Target, the methylmalonic aciduria and homocystinuria type D protein from Cyanophyceae (possibly a single domain): MLFSKVDRLDRIVNRGENMQCTVHTPNAYLCTHQAALLPDWQQPVASVLVVLQPCPISLFDRTTETEVYKDLLRQQFLQFGESIVRLLQRQSHHATRFDPRTGLPIDATAGTLRLHDVAVVRSLLGYDTLDCGGCLTIVHPQWQGAVYPATLLSSAPPVTVERAMQQVENVVLASGR

Starting binder, a 68-residue minibinder: MPPSRAEFSEQFVRFAAQQVARFRDDPRSGADRISREELKALARIVAGDAPRRTRRRIRRLLRELDAL

Predicted complex (target, then binder):
């Protein structure tokens, strides 16, 4: 069975040094713990957008250089995700970015529980992870440790999130060249 | 495959241009936006690994930022 050109649940966008974006239904953990993550949401989480950004160096080690790359990739995610959140909210859906630094929602009231992007990637994408001195890091099948993960949650169905993501991507491509 | 440092420096130029445009439109940065000082700090490190043409473009964008 082949996916249609619109792709229903899982789409990888890799445009040079851009990003790998996939949209999923929530795992059991997110369904069970939604109230602790997002106490003011009135609708269930229906979509998880996972954003993976490649990096020129492995992010396994915590160095001055890796922290700078993490800061830049965090900022790029926050900007990309802001546009998606605004589109989804204009369509009357709940949506929020989770700050990769803190695990707390940016566009919604924070609860008592932090979201861990590496755990989301492990659960939804099945990638290997390493325990690097008390922190968990992704081993990407093609980029190894040279990858920065981030997560956006929404009450919108996956096809709606995919459409919003594609609209934001199309604007960026047109403006960038 | 992950980007080379040169390819990443070109990605940074695109990002920095977007931030300069956002500062021009709204000079007060929000809590979730990069500050002018953070952008300059990143620019210095990225430029250190960038080809000469890319370093010139980064410098030009930073002059635009300082002029706002």
């Amino acid at each position: 069975m082949l996916f249609s050109k619109v792709d229903r649940l899982d789409r990888i966008v890799n445009r040079g040094e851009n990003m790998q974006c996939t949209v999923h239904t929530p795992n059991a953990y997110l369904c069970t713990h939604q109230a602790a993550l997002l106490p003011d949401w009135q609708q269930p989480v229906a979509s998880v957008l996972v954003v993976l950004q490649p990096c020129p160096i492995s992010l396994f080690d915590r160095t001055t250089e890796t922290e700078v790359y993490k800061d830049l990739l965090r900022q790029q995610f926050l900007q990309f995700g802001e546009s998606i959140v605004r589109l989804l909210q204009r369509q009357s859906h709940h949506a929020t970015r989770f700050d990769p630094r803190t695990g707390l929602p940016i566009d919604a009231t924070a609860g008592t529980l932090r979201l861990h992007d590496v755990a989301v990637v492990r659960s939804l994408l099945g990638y290997d992870t390493l325990d690097c001195g008390g922190c968990l890091t992704i081993v990407h099948p093609q980029w190894q440790g040279a990858v920065y993960p981030a997560t956006l949650l929404s009450s919108a169905p996956p096809v709606t999130v995919e459409r919003a993501m594609q609209q934001v991507e199309n604007v960026v491509l047109a403006s960038g060249r | 495959m992950p980007p080379s440092r040169a390819e990443f420096s070109e990605q940074f130029v695109r990002f920095a241009a977007q931030q300069v445009a956002r500062f021009r439109d709204d000079p007060r940065s929000g809590a979730d936006r990069i500050s002018r000082e953070e952008l300059k700090a990143l620019a210095r490190i990225v430029a250190g690994d960038a080809p000469r043409r890319t370093r010139r473009r980064i410098r030009r964008l930073l002059r635009e930022l300082d002029a706002l």

The site centres on a helical stretch of the target from E65 to E82, flanked by P54, C55, P56, W143 and A146. The binder meets it with its N-terminal loop, its first two helices and the loop between them. All structures and outcomes here are computed predictions, and none comes from an assay. Mutations are always in the binder.

## Variant 1: the N-terminal loop

Q: Where does the variant with M to P at position 1 and P to I at position 3 land relative to the starting design?

A: Far above it in predicted binding, and both mutations are carried forward. M1 grazed target W143, whereas P1 grazes target P56. I3 covers the same target patch as the proline did, P54, C55 and P56, and binder P2 now reaches P54 too. Branched isoleucine may fill this nonpolar surface better, but the contacts change little and neither mutation can be credited alone.

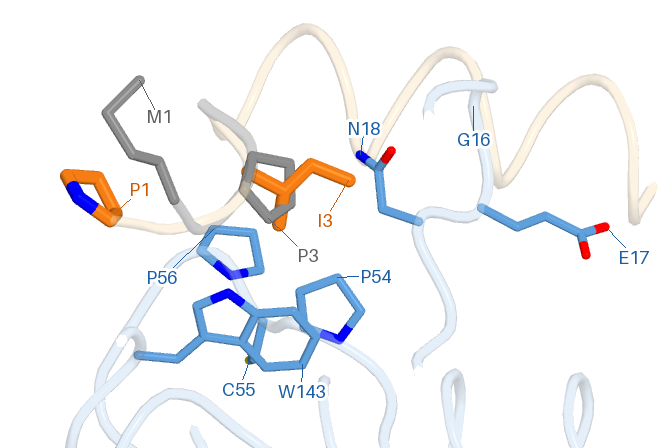
P to I at position 3 and M to P at position 1 near target P54, C55, P56 and W143, with old side chains gray, new ones orange and target residues blue. Only one of the repeated predictions is pictured each time, with dashes for its possible hydrogen bonds; only those that persist from model to model count as bonds in the text.

## Variant 2: the connecting loop

Q: True or false: I to Y at position 34 strengthens predicted binding.

A: False; predicted binding gets weaker, so isoleucine stays. I34 rested against target Q75, while the tyrosine finds no lasting partner. Binder E38 gains a hydrogen bond to Q75, but binder D32 loses its salt bridge to target R97. The larger ring probably unsettles this loop.

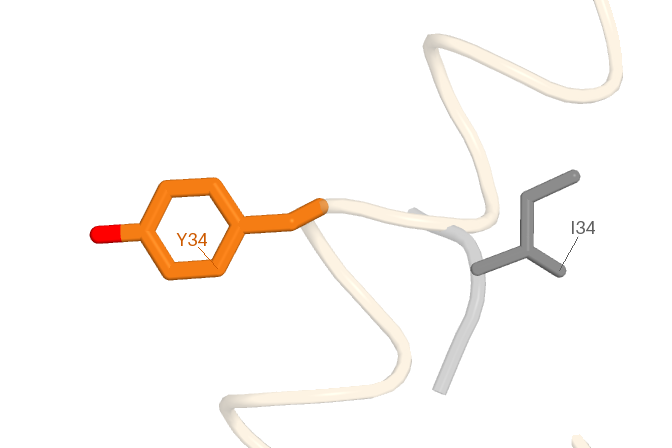
I to Y at position 34, with the old binder laid onto the new pose and no target residue close enough to draw.

## Variant 3: an aspartate among charges

Q: Comment on whether D to L at position 32 favours or disfavours binding.

A: It disfavours predicted binding and is dropped. D32 sat near the target's acidic E82 and D107 but formed a salt bridge with R97. Leucine trades all this for contact with target I106. The bridge appears to be worth more than relief from the like charges.

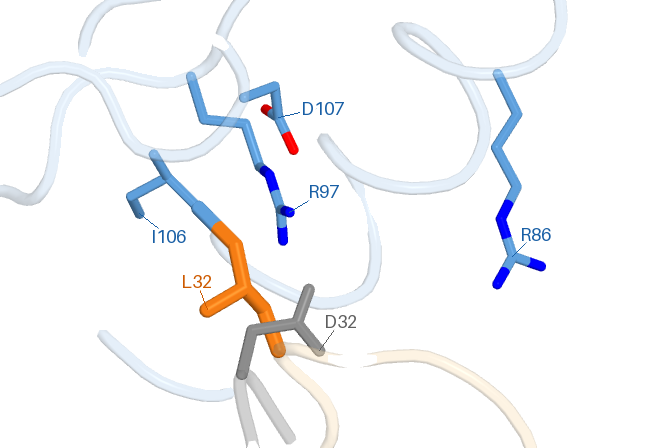
D to L at position 32, with target R97, I106 and D107.

## Variant 4: the second helix

Q: Where does the variant with D to L at position 49 land relative to the best design so far?

A: On par in the prediction, so it is not kept. D49 faced the like charge of target E65, and leucine instead lies against E65 and Y69. Losses elsewhere may offset this: binder R5 gives up its hydrogen bond to Y69, and binder V46 leaves target L72.

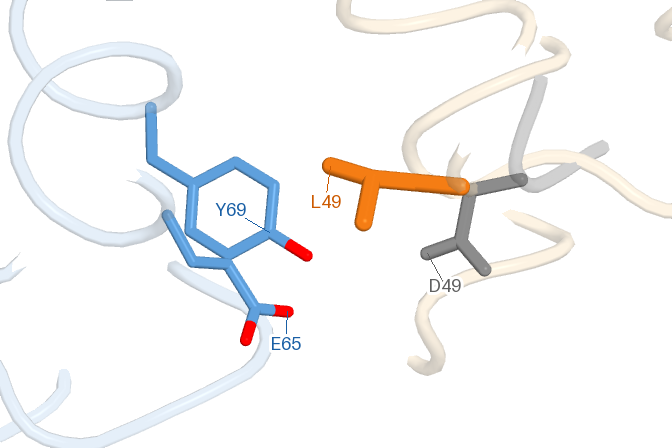
D to L at position 49, with target E65 and Y69.

## Variant 5: both interface helices

Q: True or false: R to A at position 5, F to W at position 15 and V to A at position 46 together strengthen predicted binding.

A: False; predicted binding gets much weaker, and the set is dropped. R5 made a salt bridge to target E65 and a hydrogen bond to Y69, whereas alanine only brushes P56. A46 falls short of target L72, which valine touched. W15 stays against target Q75 and Q76 and now hydrogen-bonds to Q79. The two truncations are the likelier cause, though neither is tested alone.

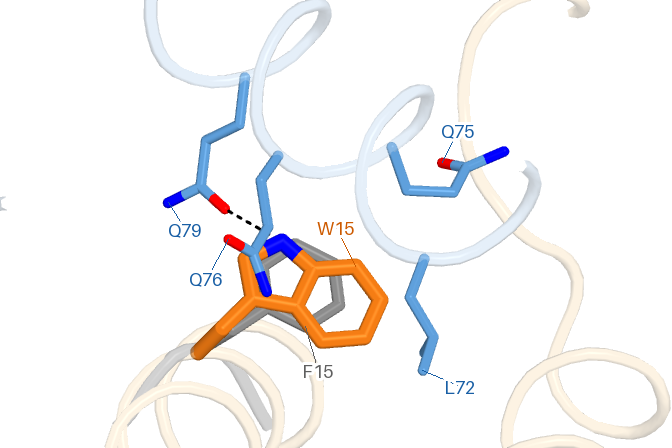
F to W at position 15, with target L72, Q75, Q76 and Q79.

## Variant 6: nonpolar side chains

Q: Comment on whether F to L at position 8, I to A at position 45 and V to F at position 46 together favour or disfavour binding.

A: They favour predicted binding, and all are carried forward. L8 retains the phenylalanine's contacts with target P56, Y69 and L72, giving up L73. A45 still meets target V68, as isoleucine did. Valine at position 46 reached only L72, but F46 spreads across V68, Y69 and L72. The smaller residues may make room for this ring, so the gain belongs to the set.

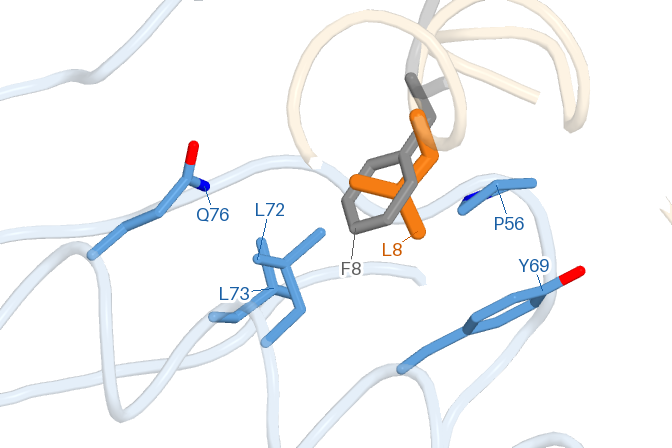
F to L at position 8, with target P56, Y69, L72 and L73.

## Variant 7: a glutamate in the first helix

Q: Where does the variant with E to A at position 7 land relative to the best design so far?

A: On par in predicted binding, so glutamate stays. Neither side chain holds on to the target, and removing the charge alters no contact.

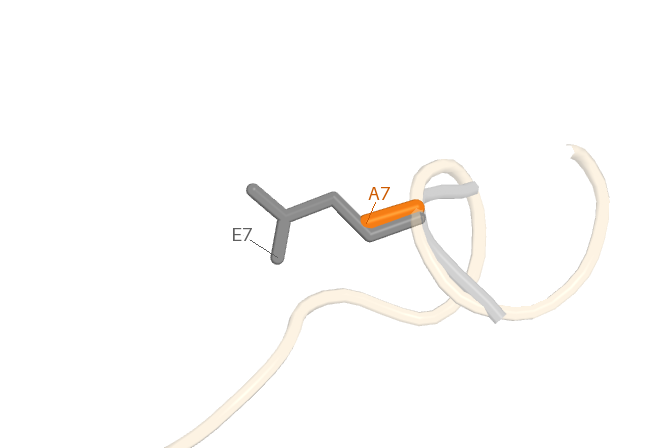
E to A at position 7, with no target residue close enough to draw.

## Variant 8: two loops and a helix

Q: True or false: I to L at position 3, L to E at position 8 and R to M at position 33 together strengthen predicted binding.

A: False; predicted binding is far weaker, and none is kept. The binder cannot be placed reliably, so its new contacts are unknown. Previously I3 covered target P54 to P56, L8 nestled among P56, Y69 and L72, and R33 just reached E82. Burying a carboxylate at position 8 is the most plausible cause, but that mutation is not isolated.

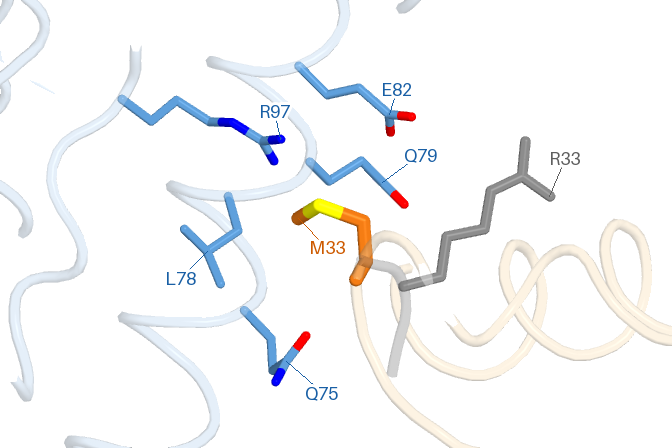
R to M at position 33, with the variant laid onto the earlier design's pose near target Q79, E82 and R97.

## Variant 9: larger side chains

Q: Comment on whether I to Y at position 3, L to R at position 8 and I to R at position 34 together favour or disfavour binding.

A: They disfavour predicted binding and are dropped. The binder adopts a different pose, with Y3 against target W143 instead of P54 to P56. R8 abandons the leucine's site at target P56, Y69 and L72, and R34 loses target Q75. Position 8 again seems ill suited to a charge, though the other mutations may share the blame.

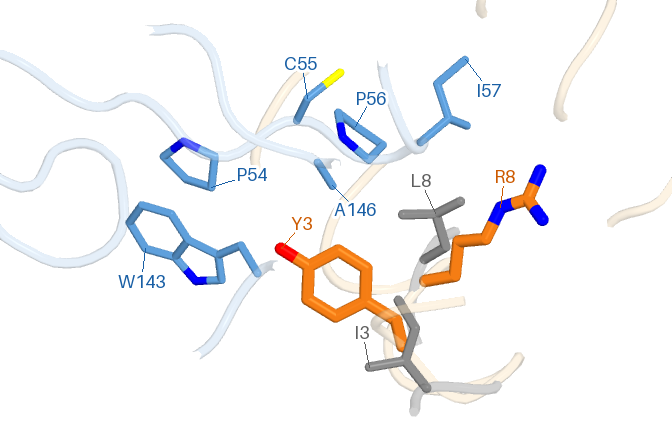
I to Y at position 3 and L to R at position 8, with the old binder laid onto the new pose near target P54, P56 and W143.

## Variant 10: position 49 again

Q: Where does the variant with D to L at position 49 now land relative to the best design so far?

A: Above it in predicted binding, and it is carried forward. Leucine again removes the like charge beside target E65 and lies against E65 and Y69, but now also reaches V68. The gain comes although binder R5 loses its hydrogen bond to Y69 and binder R22 its salt bridge to target E82. The intervening mutations at positions 8, 45 and 46 probably let leucine join a continuous nonpolar patch, which would explain why it made no difference in variant 4.

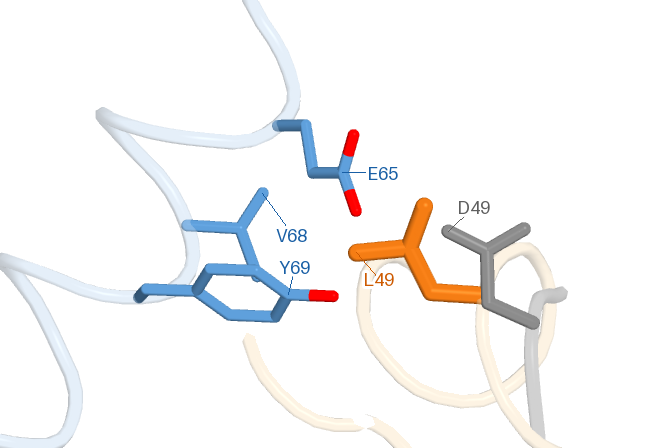
D to L at position 49, with target E65, V68 and Y69.

## Variant 11: position 7 again

Q: True or false: E to A at position 7 now strengthens predicted binding.

A: False; predicted binding is essentially unchanged, and the mutation is not kept. Position 7 still has no partner. Elsewhere, binder R22 settles against target Q79 and binder P1 leaves target P56.

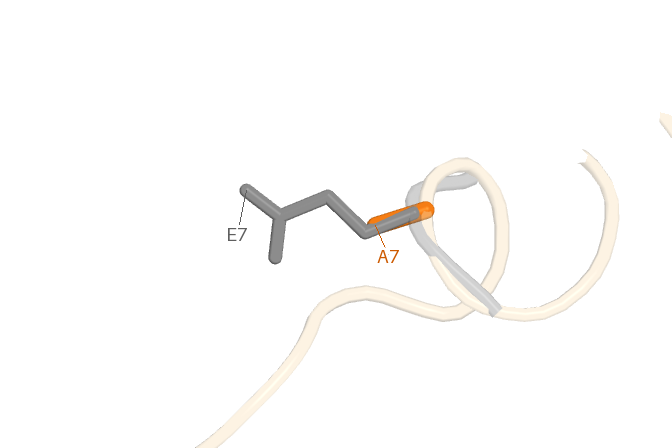
E to A at position 7, with no target residue near enough to show.

## Variant 12: rearranged charges

Q: Comment on whether E to A at position 7, R to D at position 28 and E to R at position 38 together favour or disfavour binding.

A: They do neither in the prediction and are left out. Positions 7 and 28 stay clear of the target. Unlike the unpaired glutamate, R38 forms a salt bridge with target D71, but it also approaches the positive R74 and R101, and binder R33 loses its bridge to target E82. These effects may cancel.

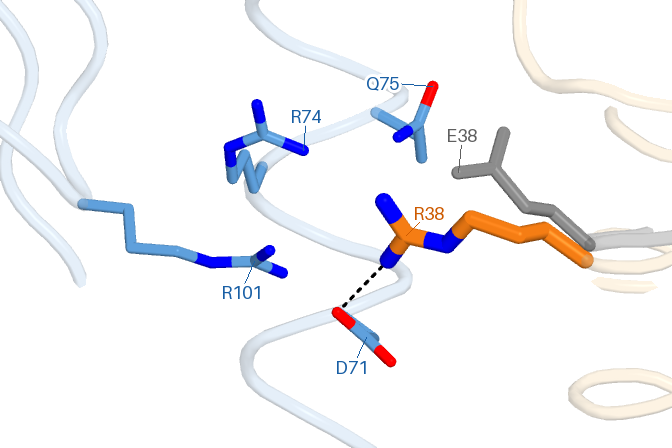
E to R at position 38, with target D71, R74 and R101.

## Variant 13: the first and third helices

Q: Where does the variant with E to A at position 7 and R to P at position 52 land relative to the best design so far?

A: On par in predicted binding, so neither is kept. Both positions are off the interface before and after. Proline can disrupt a helix, but no cost is evident at this spot in the third helix.

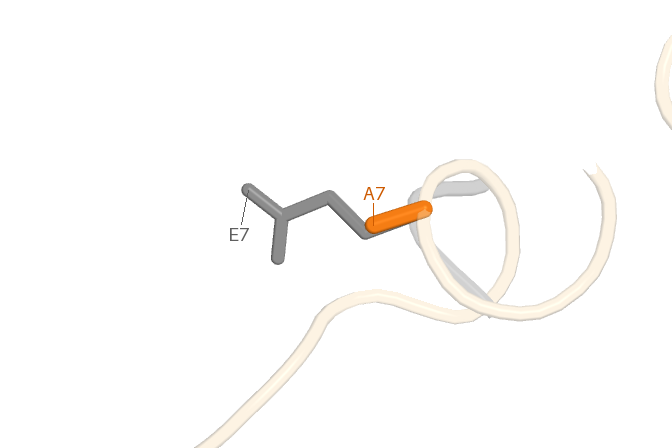
E to A at position 7, with no target residue within drawing range.

## Variant 14: positions 20 and 41

Q: True or false: V to I at position 20 and A to K at position 41 together strengthen predicted binding.

A: False; predicted binding is essentially unchanged, and both are dropped. Neither the extra carbon nor the new charge brings these helical positions into lasting contact with the target.

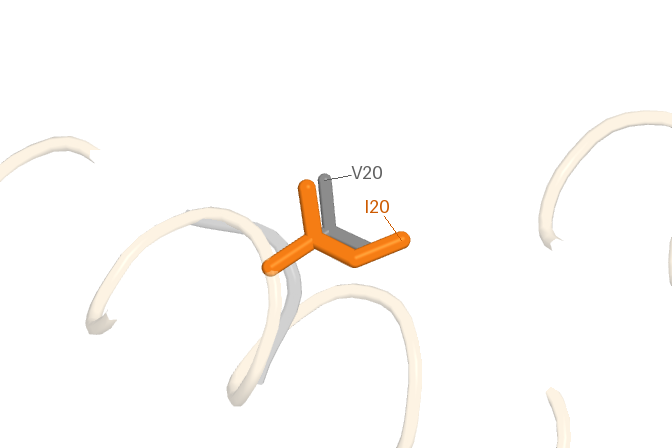
V to I at position 20, with no target residue close enough to draw.

## Variant 15: along the first helix

Q: Comment on whether E to A at position 7, A to R at position 17 and Q to S at position 19 together favour or disfavour binding.

A: They do neither in the prediction and are not kept. Positions 7 and 17 engage nothing. Q19 hydrogen-bonded to target Q79, which the shorter serine only skims. That bond may be dispensable, or the restored salt bridge from binder R22 to target E82 may compensate.

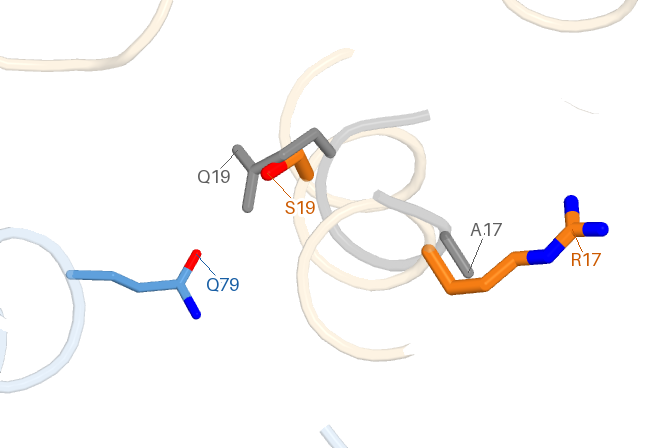
Q to S at position 19 and A to R at position 17, with target Q79.

## Variant 16: a loop charge reversal

Q: Where does the variant with R to D at position 28 land relative to the best design so far?

A: On par in predicted binding, so arginine stays. Neither charge has a target partner, and nearby binder D32 slips off target I106 without apparent cost.

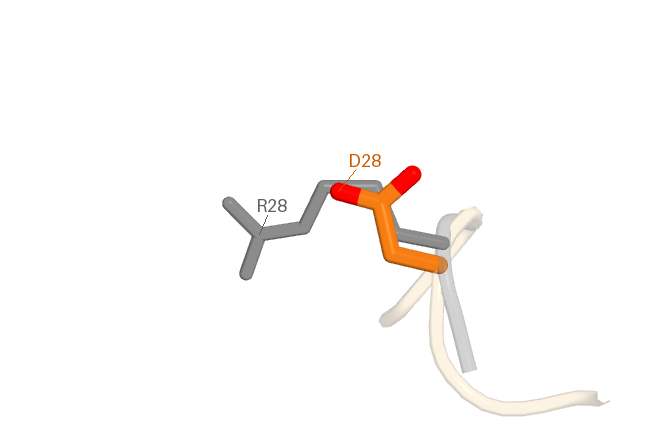
R to D at position 28, with no target residue close enough to draw.

## Variant 17: a combination of charges

Q: True or false: E to A at position 7, A to R at position 17 and R to D at position 28 together strengthen predicted binding.

A: False; predicted binding is essentially unchanged, and the set is dropped. Only position 17 newly approaches the target, meeting the like charge of R177. Binder R14 and R22 gain salt bridges to target E17 and E82, but such exposed pairs probably add little.

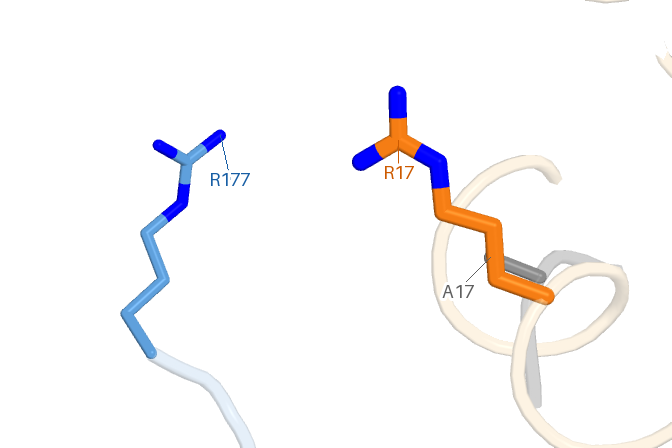
A to R at position 17, with target R177.

## Variant 18: positions 7 and 57

Q: Comment on whether E to A at position 7 and R to K at position 57 together favour or disfavour binding.

A: They do neither in the prediction and are not kept. Lysine preserves a charge in the third helix, and neither position engages the target. Binder R22 again pairs with target E82 without evident benefit.

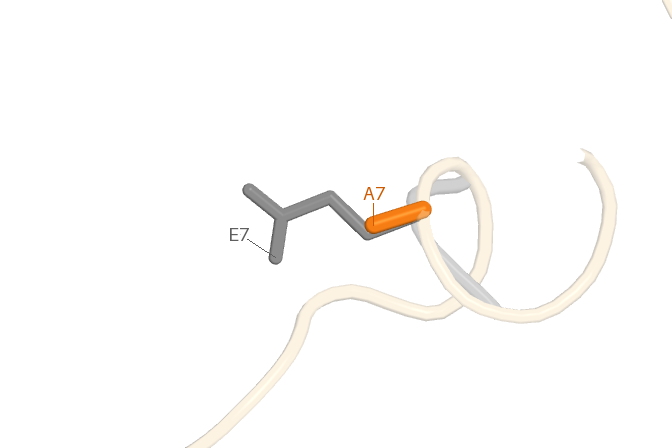
E to A at position 7, with no target residue near enough to show.

## What the target wants

The best design overall is variant 10, predicted to bind far better than the start, with a confidently modelled interface: PPISRAELSEQFVRFAAQQVARFRDDPRSGADRISREELKALARAFAGLAPRRTRRRIRRLLRELDAL

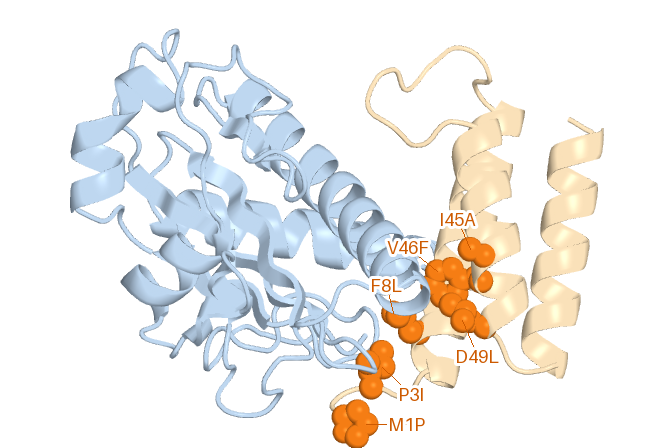
The final complex, with the target pale blue, the binder pale orange and side chains that differ from the start as orange spheres.

The predictions favour continuous nonpolar cover of target P54 to P56, V68, Y69 and L72. Binder P1, P2 and I3 serve the proline-rich patch. On the target helix, L8, F12, F15 and L42 surround L72, while a small A45, an aromatic F46 and an aliphatic L49 work together over V68 and Y69.

At the rim, the predictions favour keeping binder D32 for target R97, I34 against Q75 and probably R5 for E65. Binder glutamines 11, 18 and 19 offer hydrogen bonds to target Q76 and Q79, though Q19 seems replaceable.

The predictions disfavour tyrosine at position 34 and leucine at position 32. With less certainty, because the mutations came in groups, they also disfavour a charge at position 8, tyrosine at position 3 and alanine at positions 5 and 46. Extra peripheral salt bridges and mutations away from the interface bring no predicted gain.